# Side-chain swaps in a nanobody against ribose 1,5-bisphosphokinase

The surface this nanobody covered was a helix rich in aromatic side chains, a neighbouring strand with backbone available for hydrogen bonding, and part of a second helix. It belonged to ribose 1,5-bisphosphokinase from Gammaproteobacteria. Every structure and binding effect described here was predicted by computer rather than measured.

Target sequence: MSKGYSFDVNGVVNAAPKADKPGQLYYVIGPSGAGKDSIISALREQFVEDLVVAHRYITRAADAGGENHVELSDDEFFIRYSRNMFAMSWQAHGMSYGIGQEVYQWMDAGLSVVVNGSRAYLDAARELFGERLVPVVVSVTP

Starting nanobody: QVQLVESGGGLVQAGGSLRLSCAASGSDLSKYIMGWYRQAPGKQRELVAAINSKGRTIYADSVKGRFTLSRDNAKNTVYLQMNSLKPEDTAVYYCNVSEDGNYWGQGTQVTVSS

Predicted starting complex, target first:
């Protein structure tokens, strides 16, 4: 089982995950407002040739704020869901979230992939990706 | 927390019918996609049918025309009517929702004898 990483973004230097294996999925989790997007952006800058960040497909309206995601209508999400076009999907607060199947192709090509994940979905993600999934926990020290 | 309880499984002859139920508690699931999955021994779990908040349904090709998924939001329950059952439908059937988490029931066994 892949070893996980933890980061504290509150006034502390962030350590990037060690990318010692190709084709890993870095599953980033943390509380809302913990700076997950800043950590994901920092990882991309450190591993630009070998690391890609997967966008989430979300049924959240574009003007709702939050992350820079790919907006899908409820109907388009459901069609893609029904055709197995998401490697991972979950629902929260009346919205649907998906990670596209392209992550498998990227990982098979030797790229490491960063996903902005849900803590509640982590166990399901571990079953899907096994040893290729590396959890990255982002926290804020009180 | 969401809890899902499947029922209605059992042993049935080929050509027979079963009606599976999935009763949910702990949250109102009327606004979420609910799904039925099945897993036969040695195989990966597969989507059988799903229903969205607007009542639109989808079915795996192998069950289209034989299975019907519906929901009763007043009872927080989804139903899978399975008609014209075949031995290849034999599996454990799981109800699923990914409401702020990934929730599965314990499963209900469906066995179709020839």
């Amino acid at each position: 089982m892949s070893k996980g990483y933890s980061f504290d973004v509150n006034g502390v230097v962030n350590a990037a995950p060690k990318a010692d294996k190709p084709g890993q999925l870095y599953y980033v989790i943390g509380p809302s407002g913990a700076g997950k997007d800043s950590i994901i952006s920092a990882l991309r800058e450190q591993f630009v040739e070998d690391l890609v960040v997967a966008h989430r497909y979300i049924t959240r309206a574009a003007d709702a704020g939050g992350e820079n995601h790919v907006e899908l209508s409820d109907d388009e999400f459901f069609i893609r869901y029904s055709r197995n076009m998401f490697a991972m999907s979950w629902q929260a607060h009346g919205m649907s979230y998906g990670i596209g199947q392209e992550v498998y192709q990227w990982m098979d090509a030797g790229l490491s992939v960063v996903v902005n994940g849900s803590r509640a979905y982590l166990d399901a993600a571990r079953e899907l990706f096994g040893e290729r999934l590396v959890p990255v926990v982002v926290s804020v020290t009180p | 927390q969401v809890q899902l309880v499947e029922s209605g499984g059992g042993l049935v002859q080929a050509g027979g019918s079963l009606r599976l139920s999935c009763a949910a508690s702990g949250s109102d699931l009327s606004k979420y996609i609910m799904g039925w999955y099945r897993q036969a021994p040695g195989k990966q779990r597969e989507l059988v049918a799903a229903i969205n908040s607007k009542g639109r349904t989808i079915y795996a090709d192998s069950v289209k025309g034989r299975f019907t998924l519906s929901r009763d939001n007043a009872k927080n329950t989804v139903y899978l009517q399975m008609n014209s059952l075949k031995p290849e439908d034999t599996a454990v059937y799981y109800c699923n929702v990914s409401e702020d988490g990934n929730y599965w029931g314990q499963g209900t066994q469906v066995t179709v004898s020839s």

Residues are numbered sequentially along each chain, not by an antibody scheme. At the start, the binder's CDR2 loop lay against the target's Phe78, CDR1 reached from that helix to Gln91 on the strand, and CDR3 ran alongside the strand. Each candidate was made from, and compared with, the best design so far, called the parent sequence.

1. Arg56 in CDR2, which rested on the target's Phe78, was swapped to Asn. In this binder, the swap had essentially no predicted effect on binding. Asn56 traded the ring contact for a hydrogen bond to the target's Asp75, perhaps an even exchange. The parent sequence stayed.

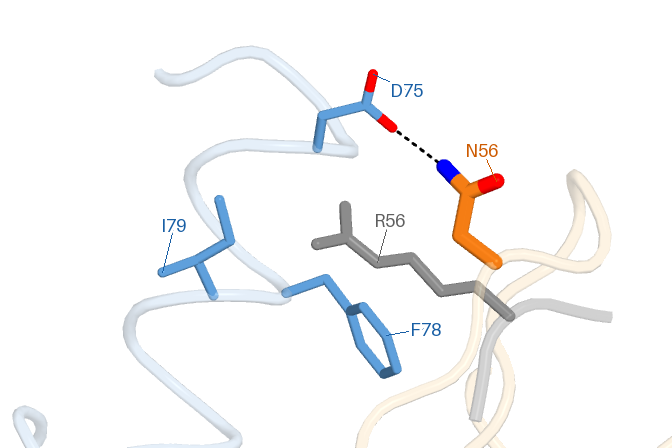
Arg56 to Asn, with the old side chain in gray, the new one in orange, and target residues Asp75, Phe78 and Ile79 in blue. In every panel, a dashed line is a polar contact in that particular model; some don't hold up in repeat predictions, and the text doesn't count them.

2. Ser98 in CDR3, whose backbone hydrogen-bonded to that of the target's Gln91, became Lys. Relative to the parent sequence, this candidate was expected to bind about the same, and it was set aside. Lys98 kept the bond, which needs no particular side chain, and added contact with the target's Trp90 to no evident benefit.

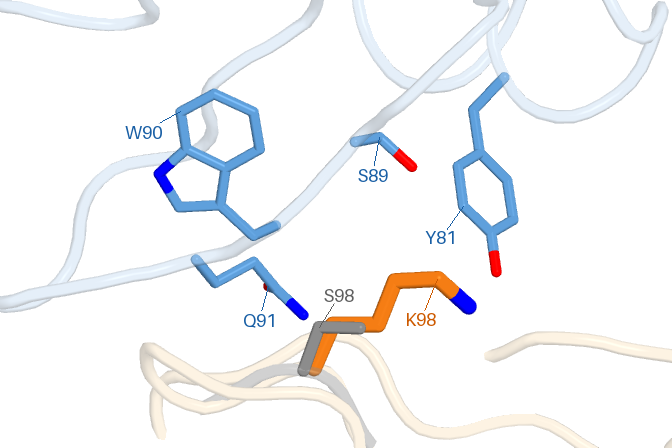
Ser98 to Lys, beside target residues Tyr81, Ser89, Trp90 and Gln91.

3. Ile33 to His changed a CDR1 residue that nestled among the target's Phe77, Phe78, Tyr81 and Gln91 and bonded to Gln91 through its backbone. Set against the parent sequence, the candidate was indistinguishable in computed binding. His33 could not be placed reliably, so contacts did not explain the tolerance. Ile stayed.

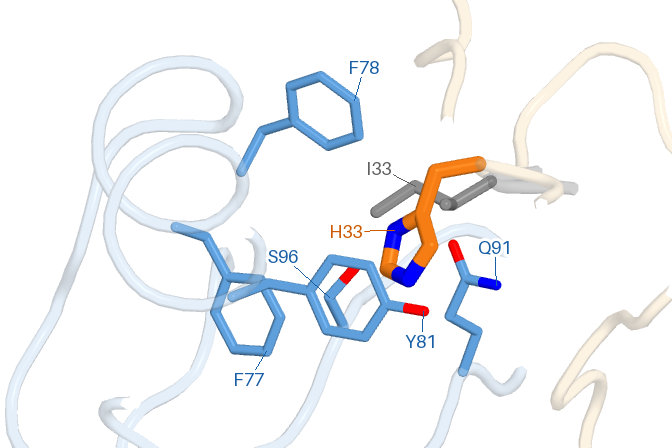
Ile33 to His, among target residues Phe77, Phe78, Tyr81 and Gln91.

4. Asn52 in CDR2, another neighbour of the target's Phe78, was swapped to His. The prediction was a setback, and the swap was dropped. The position of His52 was uncertain, so crowding by its larger ring was only a guess at the cause.

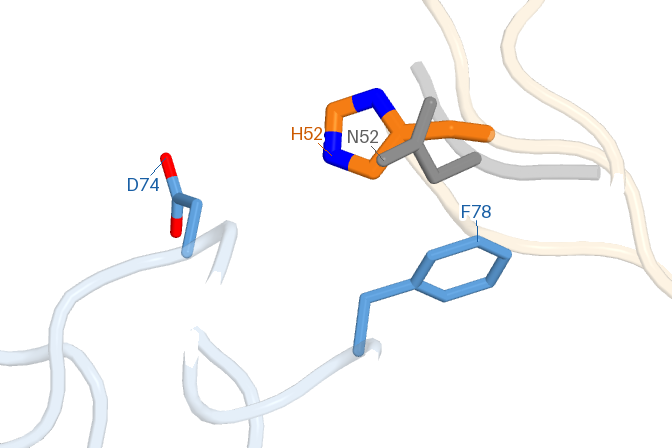
Asn52 to His, laid onto the earlier design's pose, with target residues Asp74 and Phe78.

5. Asn102 in CDR3, lying against the target's Tyr121 and Ala124, became Asp. Introducing this charge left modelled binding about where it was, and Asn was retained. Asp102 had no dependable placement from which to read a reason.

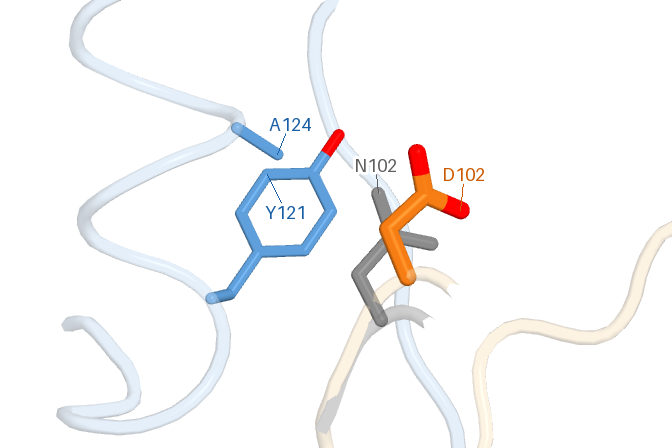
Asn102 to Asp, near target residues Tyr121 and Ala124.

6. Arg56 to Thr revisited a binder contact with the target's Phe78. The candidate was predicted to bind about as well as the parent sequence and was not kept. Thr56 still touched the ring. With Arg, Asn and Thr faring alike, this position seemed undemanding about length and charge.

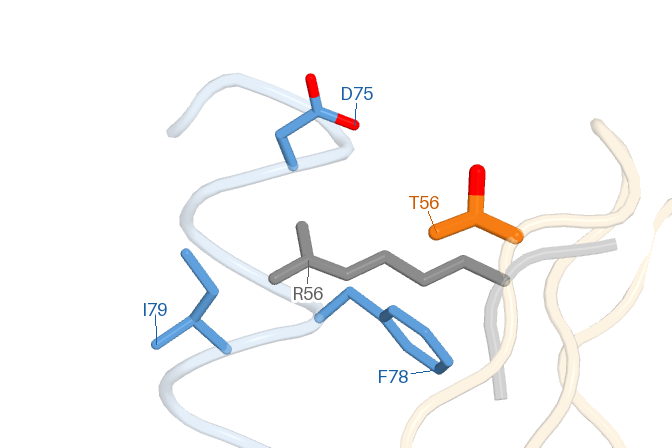
Arg56 to Thr, with target residues Asp75, Phe78 and Ile79.

7. Ala50 to Leu came together with Asp100 to Glu. Ala50 in CDR2 had touched the target's Phe78, while Asp100 in CDR3 had touched its Ala92 and paired backbones with its Gln91. Compared with the parent sequence, predicted binding was far superior, and both swaps were carried forward. Leu50 spread across the target's Phe78, Tyr81 and Ser82, although the binder's Tyr37 lost its hydrogen bond to Tyr81. Glu100 kept the old contacts and added a backbone bond to the target's Tyr121. Fuller burial of the aromatic helix or the added bond could have helped, but neither swap was tested alone.

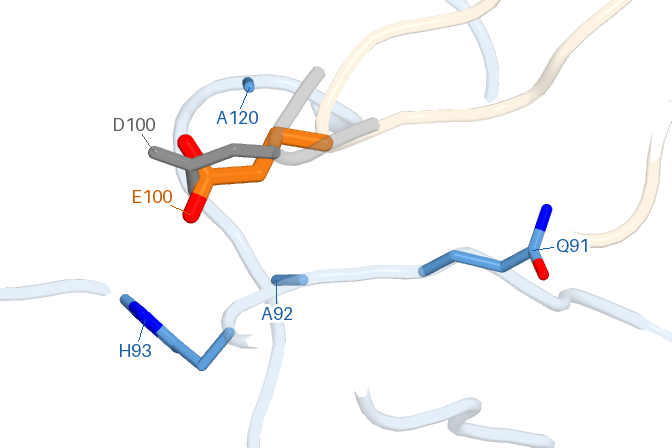
Asp100 to Glu, with target residues Gln91, Ala92, His93 and Ala120.

8. Ile33 to Thr was paired with Glu100 to Asn. Ile33 had sat in the target's aromatic cluster, and Glu100 had made backbone bonds to the target's Gln91 and Tyr121. The pair was computed to be a step backward and was discarded. Thr33 kept its backbone bond but packed against Phe78 alone, Asn100 only grazed the target, and the binder's Tyr32 let go of the target's Gly94. Either swap could have been responsible.

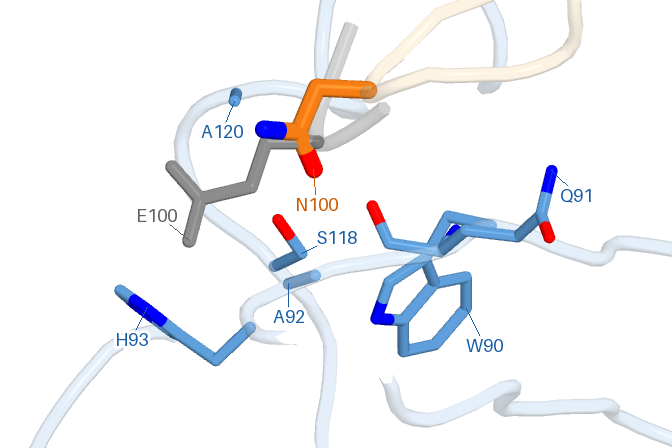
Glu100 to Asn, with target residues Trp90, Gln91, Ala92 and Ala120.

9. Ile33, set among the target's Phe77, Phe78 and Tyr81, was shortened to Val. This swap severely impaired predicted binding and was rejected. Val33 had no reliable modelled position. Since Val is just one carbon smaller than Ile, and the larger His had been tolerated in the starting design, the site plausibly needed enough bulk to reach the rings.

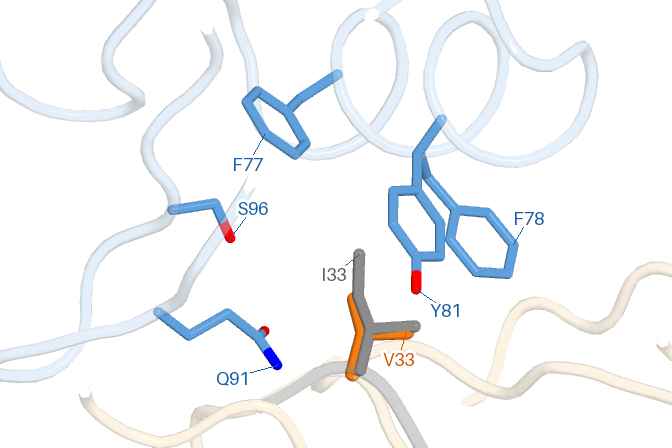
Ile33 to Val, among target residues Phe77, Phe78, Tyr81 and Gln91.

10. Leu29 in CDR1, which had no lasting contact with the target, became Phe. Expected binding was much the same as for the parent sequence, which was retained. Phe29 also stayed off the target, probably explaining why its ring mattered so little.

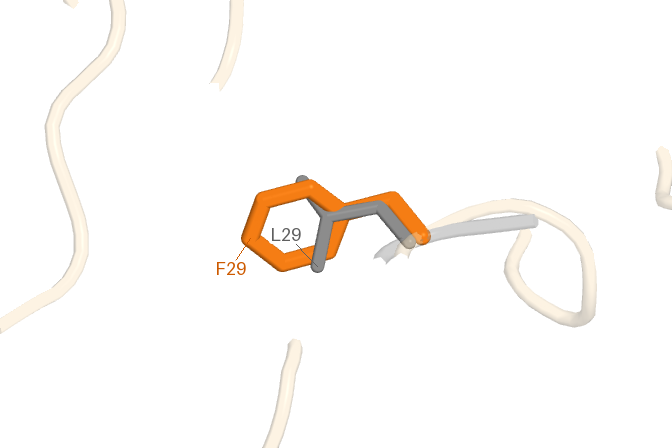
Leu29 to Phe, with no target residue near enough to draw.

11. Tyr32 to Gln came with Ile51 to Val. Tyr32 in CDR1 had lain against the target's Gln91, Ala92 and Gly94 and hydrogen-bonded to the backbone of His93 and Gly94, while Ile51 in CDR2 had only brushed the target's Phe78. In computed binding, the candidate could not be told from the parent sequence, and it was not kept. Val51 remained marginal, Gln32 scarcely reached Gln91, and the binder's Lys31 contact and Ile33 backbone bond were lost. A new salt bridge from the binder's Lys54 to the target's Asp74 may have compensated.

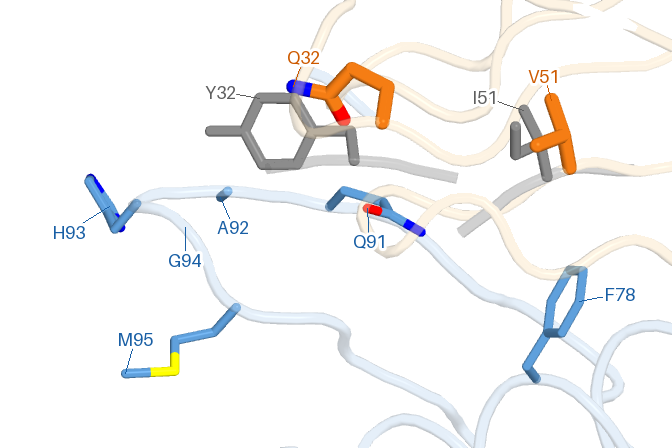
Tyr32 to Gln and Ile51 to Val, with target residues Phe78, Gln91, Ala92, His93 and Gly94.

12. Glu99 in CDR3, in glancing contact with the target's Gln91, was swapped to Phe. This was a predicted improvement and became the parent sequence. Phe99 still hardly touched Gln91. Elsewhere, the binder's Ile58 gained contact with the target's Ile79, and its Glu100 left the target's Ala92. These shifts did not clearly explain the gain, though the loop may have settled differently.

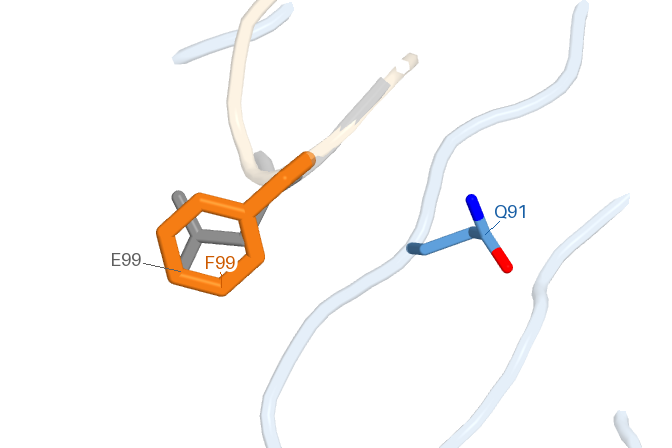
Glu99 to Phe, beside the target's Gln91.

13. Ser98, which paired backbones with the target's Gln91, became Leu. In this binder, the swap improved modelled binding, and it was carried forward. Leu98 packed against the target's Phe77, Tyr81, Ser89, Trp90 and Gln91. The binder's Phe99 took over the backbone bond, its Glu100 met the target's Ala120, and its Asn102 hydrogen-bonded to Tyr81, while its Tyr32 lost Ala92 and Gly94. A branched hydrocarbon probably suited this aromatic hollow better than small Ser or the charged Lys tried in the starting design.

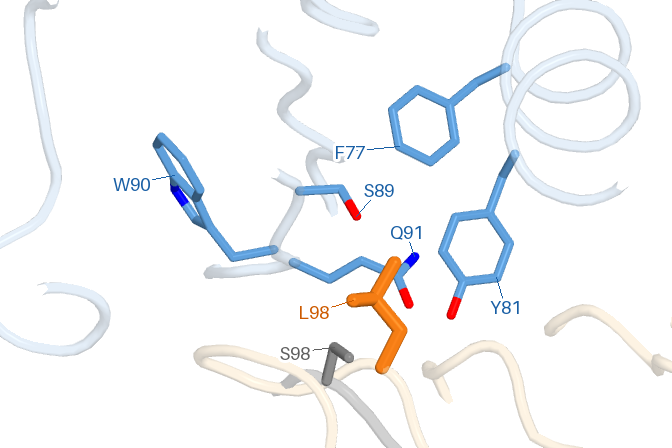
Ser98 to Leu, with target residues Phe77, Tyr81, Ser89, Trp90 and Gln91.

14. Ile33, still against the target's aromatic helix and Gln91, was swapped to Ser. Next to the parent sequence, the candidate's predicted binding was far inferior, so Ile stayed. Ser33 held the backbone bond to Gln91 but none of the packing, and CDR3 contacts rearranged, with Leu98 losing the target's Phe77. The hydrogen bond apparently could not stand in for side-chain bulk.

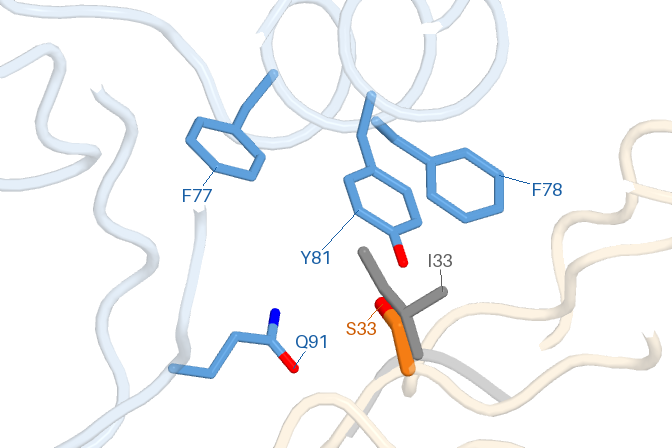
Ile33 to Ser, among target residues Phe77, Phe78, Tyr81 and Gln91.

15. Glu100, now resting on the target's Ala120, became Pro. Relative to the parent sequence, this candidate was expected to bind worse, and it was dropped. Pro100 only skimmed the surface, and the binder's Leu98 lost the target's Phe77. Proline restricts the backbone and lacks an amide hydrogen, which may have ill suited a loop running beside a strand.

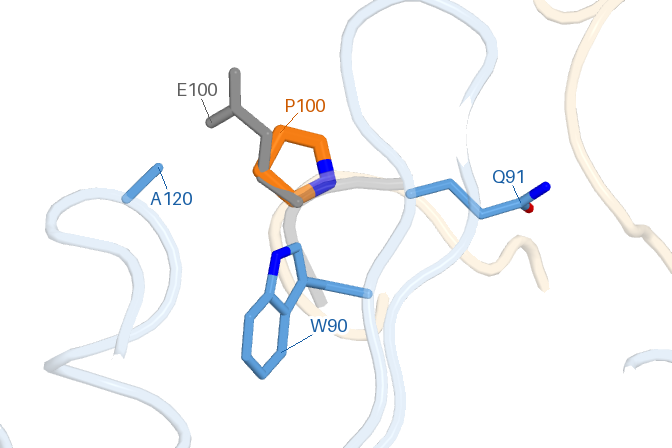
Glu100 to Pro, with target residues Trp90, Gln91 and Ala120.

16. Thr57 to Met was combined with Leu98 to Thr. Thr57 in CDR2 had just grazed the target's Phe78, while Leu98 had spanned its helix and strand. The pair was a predicted setback and was not adopted. Met57 stayed peripheral. Thr98 hydrogen-bonded to the target's Tyr81 and Gln91 and touched Trp90 and Tyr121, but no longer reached Phe77 or Ser89. The binder's Tyr32 regained contacts, while Phe99, Glu100 and Asn102 lost theirs. Reduced hydrophobic packing at position 98 seemed the likelier cause, though the swaps were not separated.

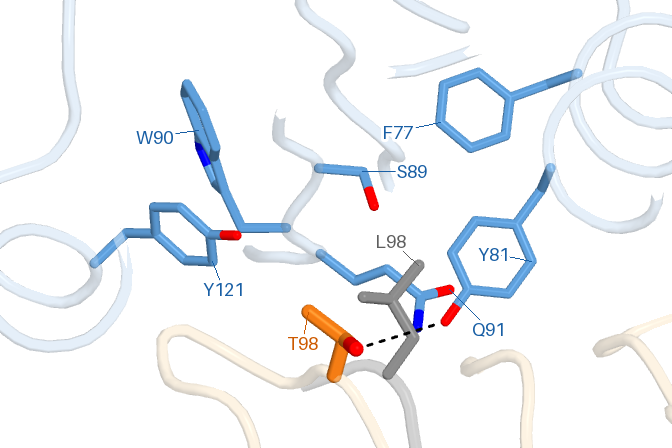
Leu98 to Thr, with target residues Phe77, Tyr81, Trp90, Gln91 and Tyr121.

The best design overall was candidate 13, carrying Ala50 to Leu, Ser98 to Leu, Glu99 to Phe and Asp100 to Glu. It was predicted to bind far better than the start, with a confidently modelled interface.

Final nanobody: QVQLVESGGGLVQAGGSLRLSCAASGSDLSKYIMGWYRQAPGKQRELVALINSKGRTIYADSVKGRFTLSRDNAKNTVYLQMNSLKPEDTAVYYCNVLFEGNYWGQGTQVTVSS

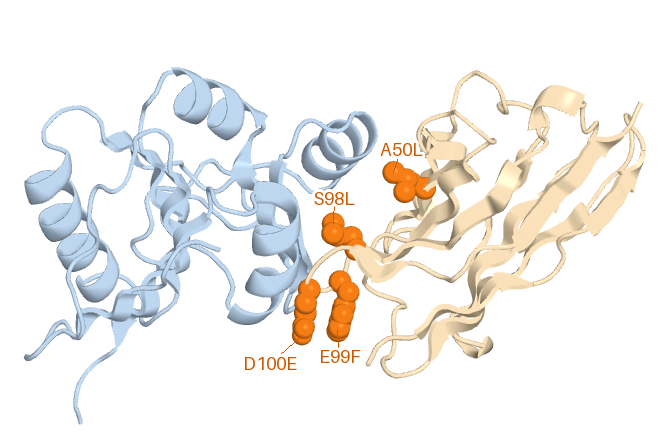
The whole final complex, with the target in pale blue, the binder in pale orange and the side chains that differ from the start as orange spheres.

Against this target, the predictions favored hydrophobic coverage of Phe77, Phe78 and Tyr81, alongside backbone hydrogen bonds to Gln91. On the binder, that meant a side chain with the bulk of Ile at position 33 and Leu at 98 to bridge helix and strand. Leu50 and Glu100 were favored as a pair, and Phe was preferred to Glu at 99 for unclear reasons. The binder's Lys54 and Arg56 ended in salt bridges with the target's Asp74 and Asp75, although Arg56 had been replaceable in the starting design.

The predictions argued against shrinking Ile33, placing His at 52 or placing Pro at 100, and less directly against Thr at 98. An added hydrogen bond or salt bridge was no guarantee of progress, and the favored designs kept the target's aromatic rings well covered.